# Reshaping an antibody Fv against an ATP-binding cassette domain

The target was an ATP-binding cassette domain-containing protein from Bacillales, and the sequence used may represent just one of its domains.

Target sequence: HKTIEDNVAFGLKMQKVGKKKRLNAARSMLDHVGLSGFGRRFPEELSGGQQQRVALARALVANPRVLLMDEPFSALDKKKKKQR

The binder was an antibody Fv, with residues numbered sequentially along VH and VL rather than by an antibody scheme.

Starting design: VH: EVQLQESGPSLVKPSQTLSLTCSVTGDSITSRAWSWIRKFPGNKLEYMGYIDVDGGTDYHPSLKSRISITRDTSKNQYYLQLNSVTTEDTATYYCASNSGSVWGAGTTVTVSS VL: DIVLTQSPATLSVTPGDSVSLSCRASQSIDGYLHWYQQKSHESPRLLIKYADTLESGIPSRFSGSGSGTDFTLSINSVETEDFGMYFCQQTNSLPYTFGGGTKLEIK

The predicted pose of the binder on its target:
């Protein structure tokens, strides 16, 4: 049974990214999708809307461009999320 | 640029309800979780609770019986209500993004007769 | 509640000194430890998130380390604008808590 941050970081784990780096990336991406502080929770503790945001974070965190950026993606992520 | 501004009374009588507003500009309040934090005389900080992107809330257990955090998405504002205040609620109140990346300037509230 | 103990309570230094501030948690908080600076009459400013990640816009002389229960904020070559209060915060579990602070003051 895996925490939300472990789920978000899974693709990076498969890419052999070290635990500290992949968890920090996952935590930062969770912040960007509006789930700040939820990284230690389990999927059953989340609403459907929150689970959708976890799925978005998981999809985005493995993007090489996301790993290189210093600034939050919240404006871009919010626009894409709102348009869907 | 995201900016937060607290507003509300600076003086509240004991047993009344403290009501504060946080006005958010530069971002939609549904895009992230937002919190209330207060700083007591003597530099002690206390995290009071947050409202998440879906409107769900979670509160400090010691405040749970008398706190309410709500929002109005059409005004892009979120609110703090603290019922039955005592002098121990005298503090500077801050609104902030839950990640801590953005803070309001703070508003000092004194609870006194 | 998770108690964060900061030490020392006060640290007096001369600009140019390098310093380390300690934050110790009463139980493991993994890497869910954040550092804030607060100067007089200002709101807190996030410096370090998740123990070691520098917040955008924060000078590189600030760095963080640690995991589990023992965490350190380091300032390499303190500048005059760095004097003020420093707080650690944990966000591993609710209620989120802050440490009591370390005052960094000019010697």
């Amino acid at each position: 049974h895996k925490t939300i941050e472990d789920n978000v970081a899974f693709g990076l784990k498969m890419q052999k990214v070290g635990k500290k780096k992949r968890l920090n990336a996952a935590r930062s991406m969770l912040d960007h999708v509006g789930l700040s502080g939820f990284g230690r929770r389990f999927p059953e503790e989340l609403s459907g809307g929150q689970q959708q945001r976890v799925a978005l974070a998981r999809a985005l965190v493995a993007n090489p461009r996301v790993l290189l950026m210093d600034e939050p993606f919240s404006a871009l992520d919010k626009k894409k999320k709102k348009q869907r | 640029e995201v900016q937060l501004q607290e507003s509300g009374p600076s003086l509240v009588k004991p047993s009344q309800t403290l009501s504060l507003t946080c006005s958010v500009t530069g971002d939609s309040i549904t895009s992230r979780a937002w919190s209330w934090i207060r700083k007591f005389p003597g530099n002690k900080l206390e995290y009071m609770g947050y409202i998440d992107v879906d409107g769900g809330t979670d509160y400090h257990p010691s405040l749970k019986s008398r706190i309410s955090i709500t929002r109005d998405t059409s005004k892009n504002q979120y609110y703090l209500q603290l019922n039955s205040v005592t002098t121990e609620d005298t503090a500077t109140y801050y609104c902030a993004s839950n990640s801590g990346s953005v803070w309001g300037a703070g508003t000092t509230v004194t609870v006194s007769s | 509640d998770i108690v964060l103990t900061q030490s020392p309570a006060t640290l007096s230094v001369t600009p140019g000194d390098s310093v380390s501030l300690s934050c110790r948690a009463s139980q493991s908080i993994d890497g869910y430890l954040h550092w804030y600076q607060q100067k007089s009459h200002e709101s807190p400013r996030l410096l370090i998130k998740y123990a070691d990640t520098l917040e955008s816009g924060i000078p590189s002389r600030f760095s963080g380390s640690g995991s589990g229960t023992d965490f350190t904020l380091s300032i390499n070559s303190v500048e005059t604008e760095d004097f003020g209060m420093y707080f650690c915060q944990q966000t591993n579990s609710l209620p989120y808590t802050f440490g009591g602070g370390t005052k960094l003051e000019i010697k």

The site combined helical target residues, including E5, K20, N24, R27, D31, Q50 and R53, with a loop running from G34 to R41. VL lay against the R27 side and reached R40, while VH covered much of the loop and the region around R53.

All structures and outcomes here were computed, with each effect judged from a predicted interface rather than measured. Each round tested a swap against the working design, the best found up to that point.

## Round 1: VH S99G

VH S99, in CDR-H3, rested against target D31 and hydrogen-bonded through its backbone to target S36. With glycine there, the design ranked worse and was set aside.

The variant could not be placed reliably on the target. Glycine keeps the backbone groups but has no side chain, so lost packing or a looser loop may have been responsible.

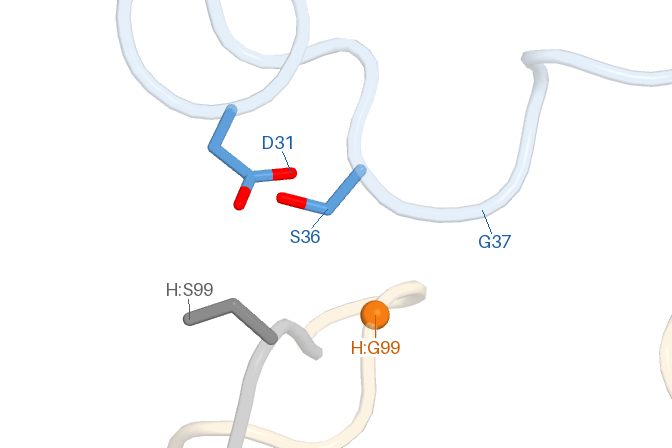
VH S99G is shown near target D31, S36 and G37, with the old side chain in gray, the new one in orange and target residues in blue. These views use one predicted model apiece and draw its polar contacts as dashes; only those that persist from model to model count as bonds in the text.

## Round 2: VL Y32L

In CDR-L1, VL Y32 hydrogen-bonded to target E5 and lay against E5, R27 and R40. The leucine variant ranked worse, so tyrosine stayed.

No dependable binding geometry emerged. Leucine lacks both the hydroxyl and the flat ring, which probably suited this cluster of charged side chains.

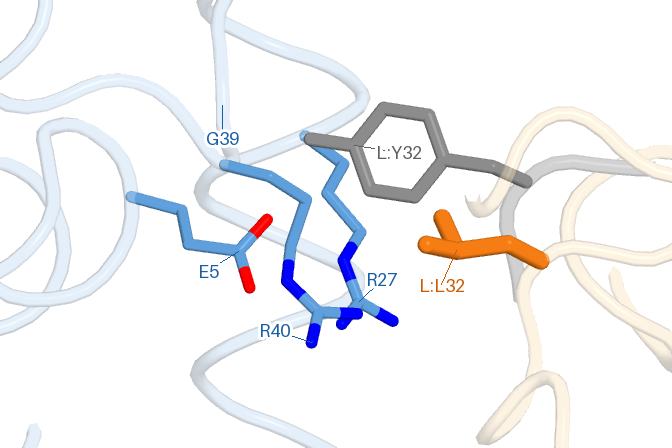
VL Y32L is shown with target E5, R27, G39 and R40.

## Round 3: VL T91S

VL T91, in CDR-L3, had no consistent contact with the target. Changing it to serine left the ranking about the same, and threonine was retained.

Although the pose shifted, serine made no lasting contact either. The lost methyl group apparently mattered little.

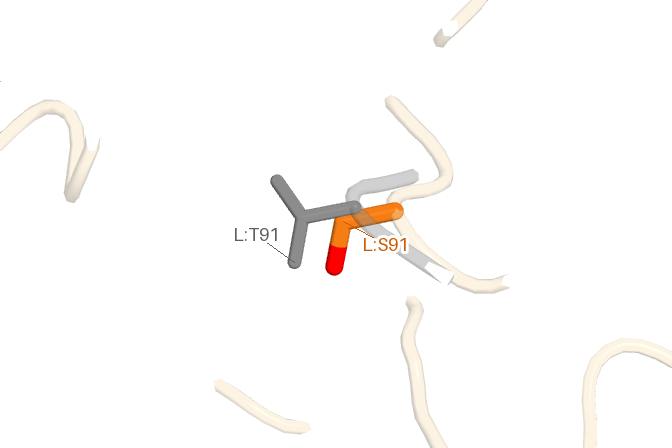
VL T91S is shown with no target residue near enough to be drawn.

## Round 4: VL N92Y

The neighboring VL N92 hydrogen-bonded to target R40. With tyrosine in its place, the variant ranked better and became the working design.

Y92 hydrogen-bonded to R40 through both backbone and side chain, and also lay against it. An aromatic ring offers arginine a broad, favorable surface, which may explain the gain. Contacts also changed elsewhere: VL D30 lost its salt bridge to R40, and VH D54 replaced VH D52 as the hydrogen-bond partner of target Q50.

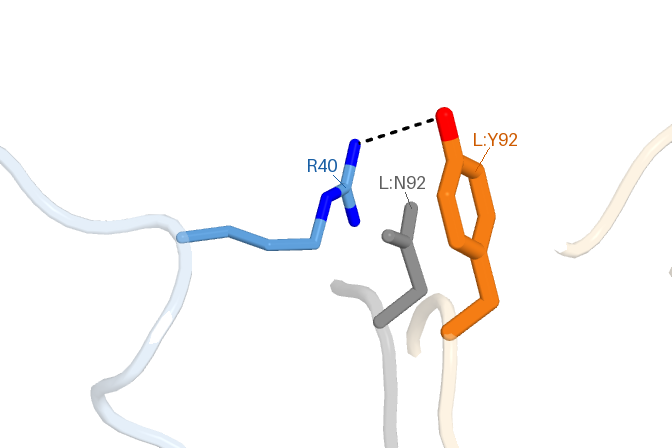
VL N92Y is shown beside target R40.

## Round 5: VH S31L

VH S31, in CDR-H1, sat against target F73. Leucine made no appreciable difference to the ranking and was not adopted.

The larger side chain only grazed target V33, G34 and R53. It seemed to find no snug place for its added hydrophobic surface.

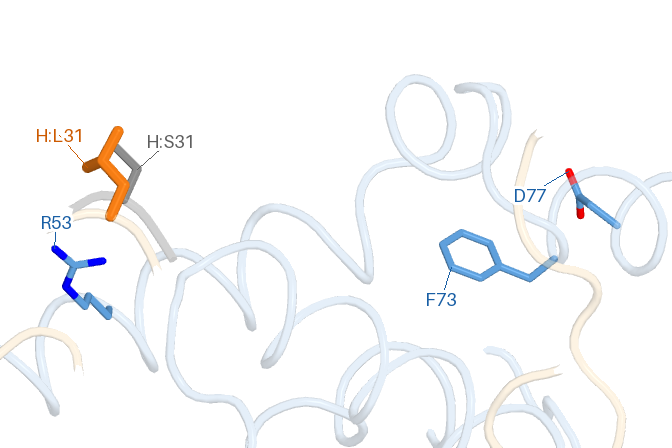
VH S31L is shown with target R53, F73 and D77.

## Round 6: VL D52K

In CDR-L2, VL D52 formed a salt bridge with target K20 and a hydrogen bond with N24. Reversing its charge gave a design that ranked worse, and aspartate remained.

The pose moved, and the new lysine lay close to K20. Replacing an attraction with repulsion between positive charges was the likely cost.

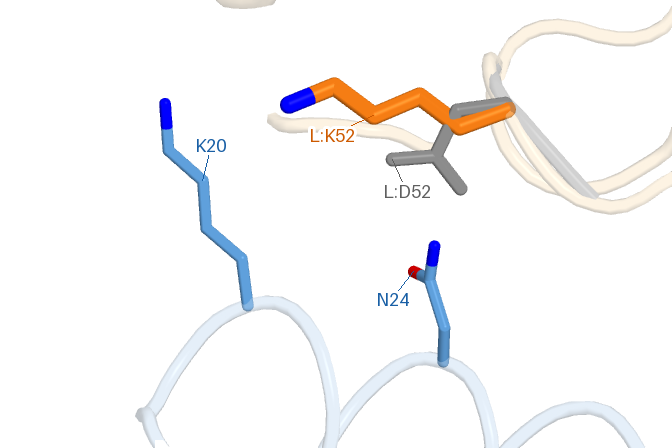
VL D52K is shown with target K20 and N24, with the old binder superimposed on the new pose.

## Round 7: VL Y92Q

VL Y92 lay along target R40 and hydrogen-bonded to it. Glutamine ranked worse, leaving tyrosine in the working design.

Q92 still hydrogen-bonded to R40, but the packing and the backbone bond were gone. Both amides, asparagine and glutamine, had now fallen short of tyrosine, suggesting that the ring supplied something a polar contact alone could not.

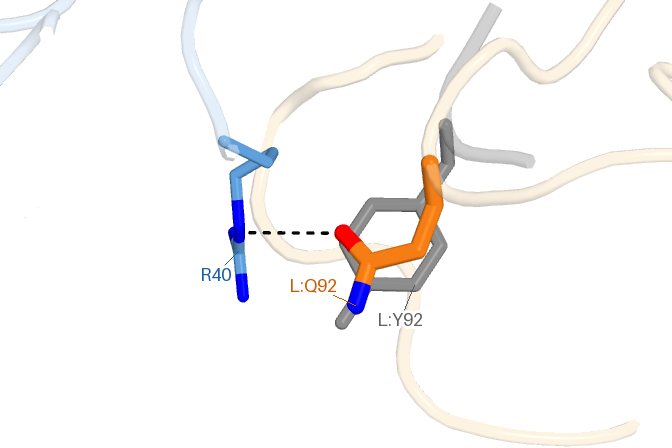
VL Y92Q is shown beside target R40.

## Round 8: VL D52W

VL D52, still paired with target K20 and N24, was next changed to tryptophan. This design ranked better, and the swap was carried forward.

W52 spread across target K20, K21 and N24, while neighboring VL T53 gained a hydrogen bond to N24. Lysines have long hydrocarbon stems that can support an indole ring, and this packing plausibly outweighed the lost salt bridge. The position evidently did not need a negative charge, although it had fared poorly with a positive one.

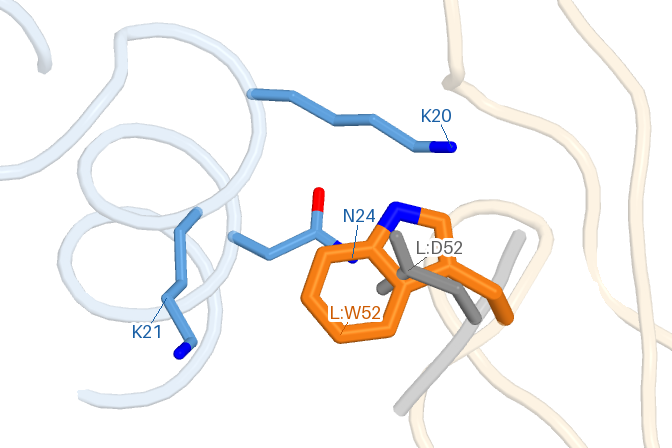
VL D52W is shown with target K20, K21 and N24.

## Round 9: VH A33G

VH A33, in CDR-H1, made only glancing contact with target G34 and S36. Removing its methyl group produced a better-ranking design, which became the working design.

G33 merely brushed G34, so the contacts did not explain the improvement. A change in backbone conformation was possible but not established.

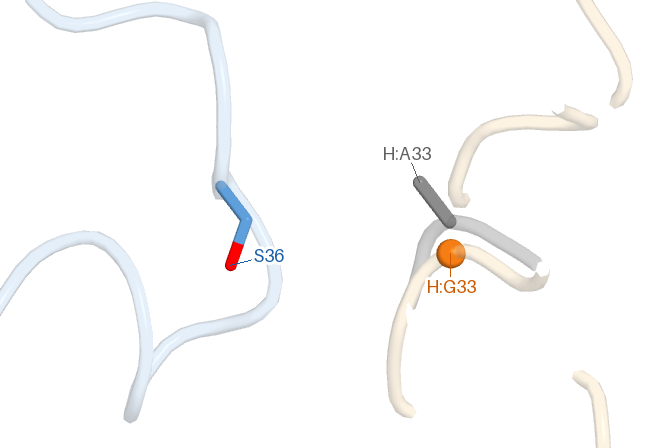
VH A33G is shown near target S36.

## Round 10: VH G33N

The new VH G33, only lightly in contact with target G34, was changed to asparagine. The ranking hardly moved, and glycine was kept.

N33 formed a backbone-to-backbone hydrogen bond with G34 and a side-chain bond to the backbone of target S36. VH N98 and S99 also gained bonds to S36, while VH V53 lost its packing against G34. The added bonds may have only repaid the cost of burying polar groups. Since asparagine matched glycine, small size alone could not explain glycine's advantage over alanine.

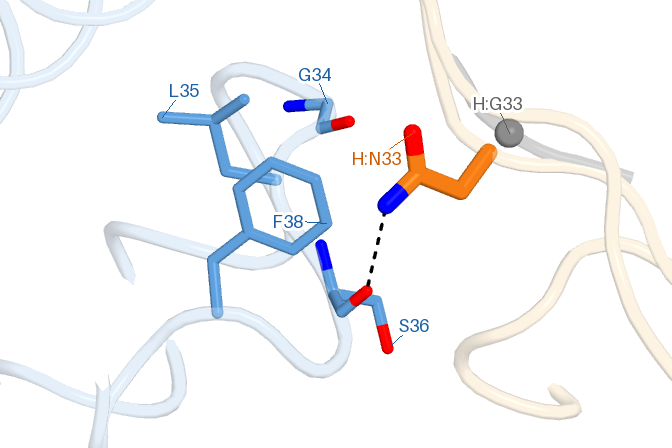
VH G33N is shown with target G34, L35, S36 and F38.

## Round 11: VL Y50M

VL Y50, in CDR-L2, lay against target R27 and D31, hydrogen-bonded to D31, and bonded through its backbone to N24. Methionine ranked far worse and was discarded.

The prediction gave no trustworthy arrangement of the complex. A flexible, nonpolar side chain probably could not replace a rigid ring against R27 and a hydroxyl directed at D31.

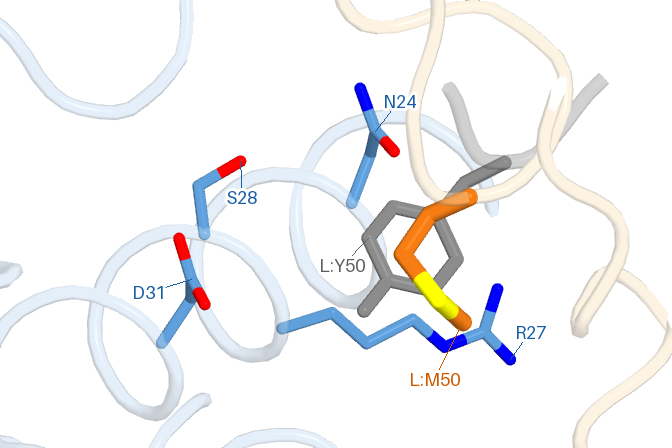
VL Y50M is shown with target N24, R27, S28 and D31.

## Round 12: VH T30S

VH T30, in CDR-H1, hydrogen-bonded to target R53 through its backbone. Serine ranked about the same, so the working design was unchanged.

The bond persisted with S30. Because it came from the main chain, trimming the side chain probably cost little.

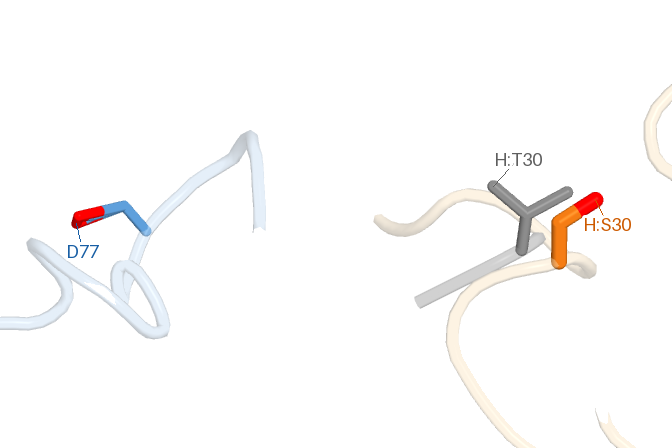
VH T30S is shown near target D77.

## Round 13: VH D27N

Also in CDR-H1, VH D27 just reached target S74. Its neutral counterpart, asparagine, left the ranking essentially level and was not retained.

N27 rested against target E71 and hydrogen-bonded to it. Removing the negative charge may have allowed this approach, but the peripheral contact brought no clear benefit.

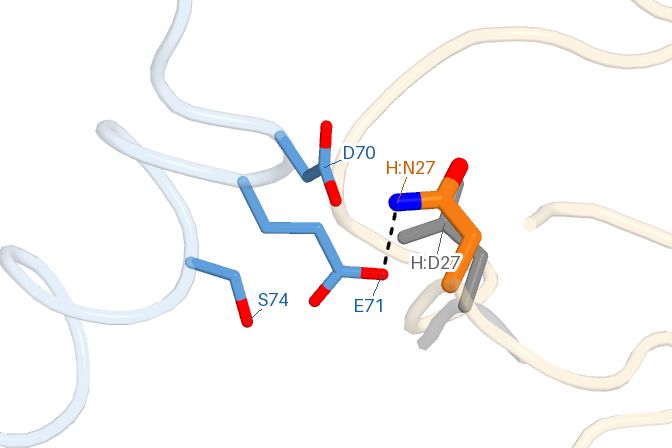
VH D27N is shown with target D70, E71 and S74.

## Round 14: VL Y32E

By this stage, VL Y32 hydrogen-bonded to target E5 and R27 and lay against R27 and R40. With glutamate, the design ranked far worse, and tyrosine again stayed.

The variant had no reliable predicted pose. Glutamate might pair with the arginines, but it would also bring a negative charge near E5. Leucine had ranked worse too, so loss of tyrosine's ring and hydroxyl was the simplest shared explanation.

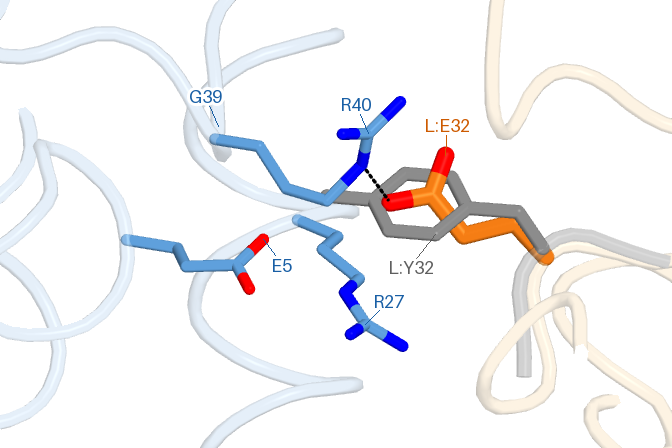
VL Y32E is shown with target E5, R27, G39 and R40.

## Round 15: VL Y50T

VL Y50, still contacting target N24, R27 and D31, was changed to threonine. The result ranked far worse and was not kept.

Again, the binder's placement was uncertain. Threonine has a hydroxyl, but its short side chain probably could neither reach D31 nor cover R27. Like methionine, it lacked tyrosine's combination of a flat surface and a polar tip.

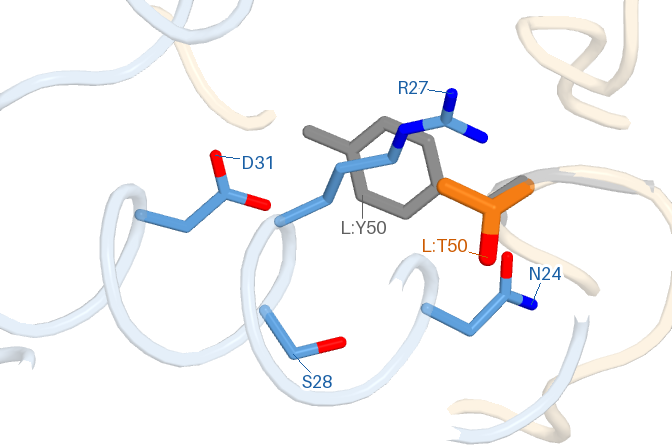
VL Y50T is shown with target N24, R27, S28 and D31, with the variant superimposed on the earlier design's pose.

## The design with VH A33G and VL D52W/N92Y

The best design overall was the one reached in round 9. It ranked far better than the start and had a confidently predicted interface, although whether it really binds is unknown.

Final design: VH: EVQLQESGPSLVKPSQTLSLTCSVTGDSITSRGWSWIRKFPGNKLEYMGYIDVDGGTDYHPSLKSRISITRDTSKNQYYLQLNSVTTEDTATYYCASNSGSVWGAGTTVTVSS VL: DIVLTQSPATLSVTPGDSVSLSCRASQSIDGYLHWYQQKSHESPRLLIKYAWTLESGIPSRFSGSGSGTDFTLSINSVETEDFGMYFCQQTYSLPYTFGGGTKLEIK

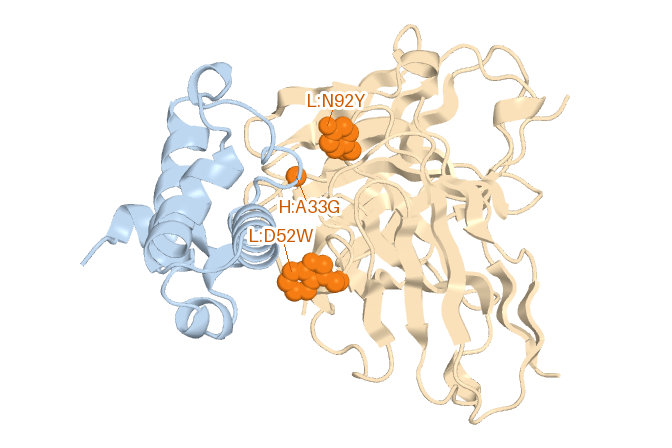
The final complex is shown with the target in pale blue, the binder in pale orange and side chains that differ from the start as orange spheres.

## What the predictions favor at this site

The predictions favored aromatic VL side chains against the target's long, charged residues: tyrosine at 32 for E5, R27 and R40, tyrosine at 50 for R27 and D31, tryptophan at 52 across K20, K21 and N24, and tyrosine at 92 along R40.

In VH, they favored serine over glycine at 99, beside target D31, and glycine over alanine at 33, where asparagine did about as well as glycine. VH Y50 bonded to target R41, D52 lay against F38, V53 met G34 and R53, and D54 bonded to S47 and Q50, but these positions were never varied. VH 27, 30 and 31 and VL 91 tolerated the swaps tried without benefiting.

The changes to avoid, on these predictions, were nonaromatic replacements for the VL tyrosines at 32, 50 and 92, a positive charge facing target K20, and removal of the VH S99 side chain. Extra hydrogen bonds alone did not ensure a better rank, and the most readily explained gains came from laying a ring against lysine or arginine.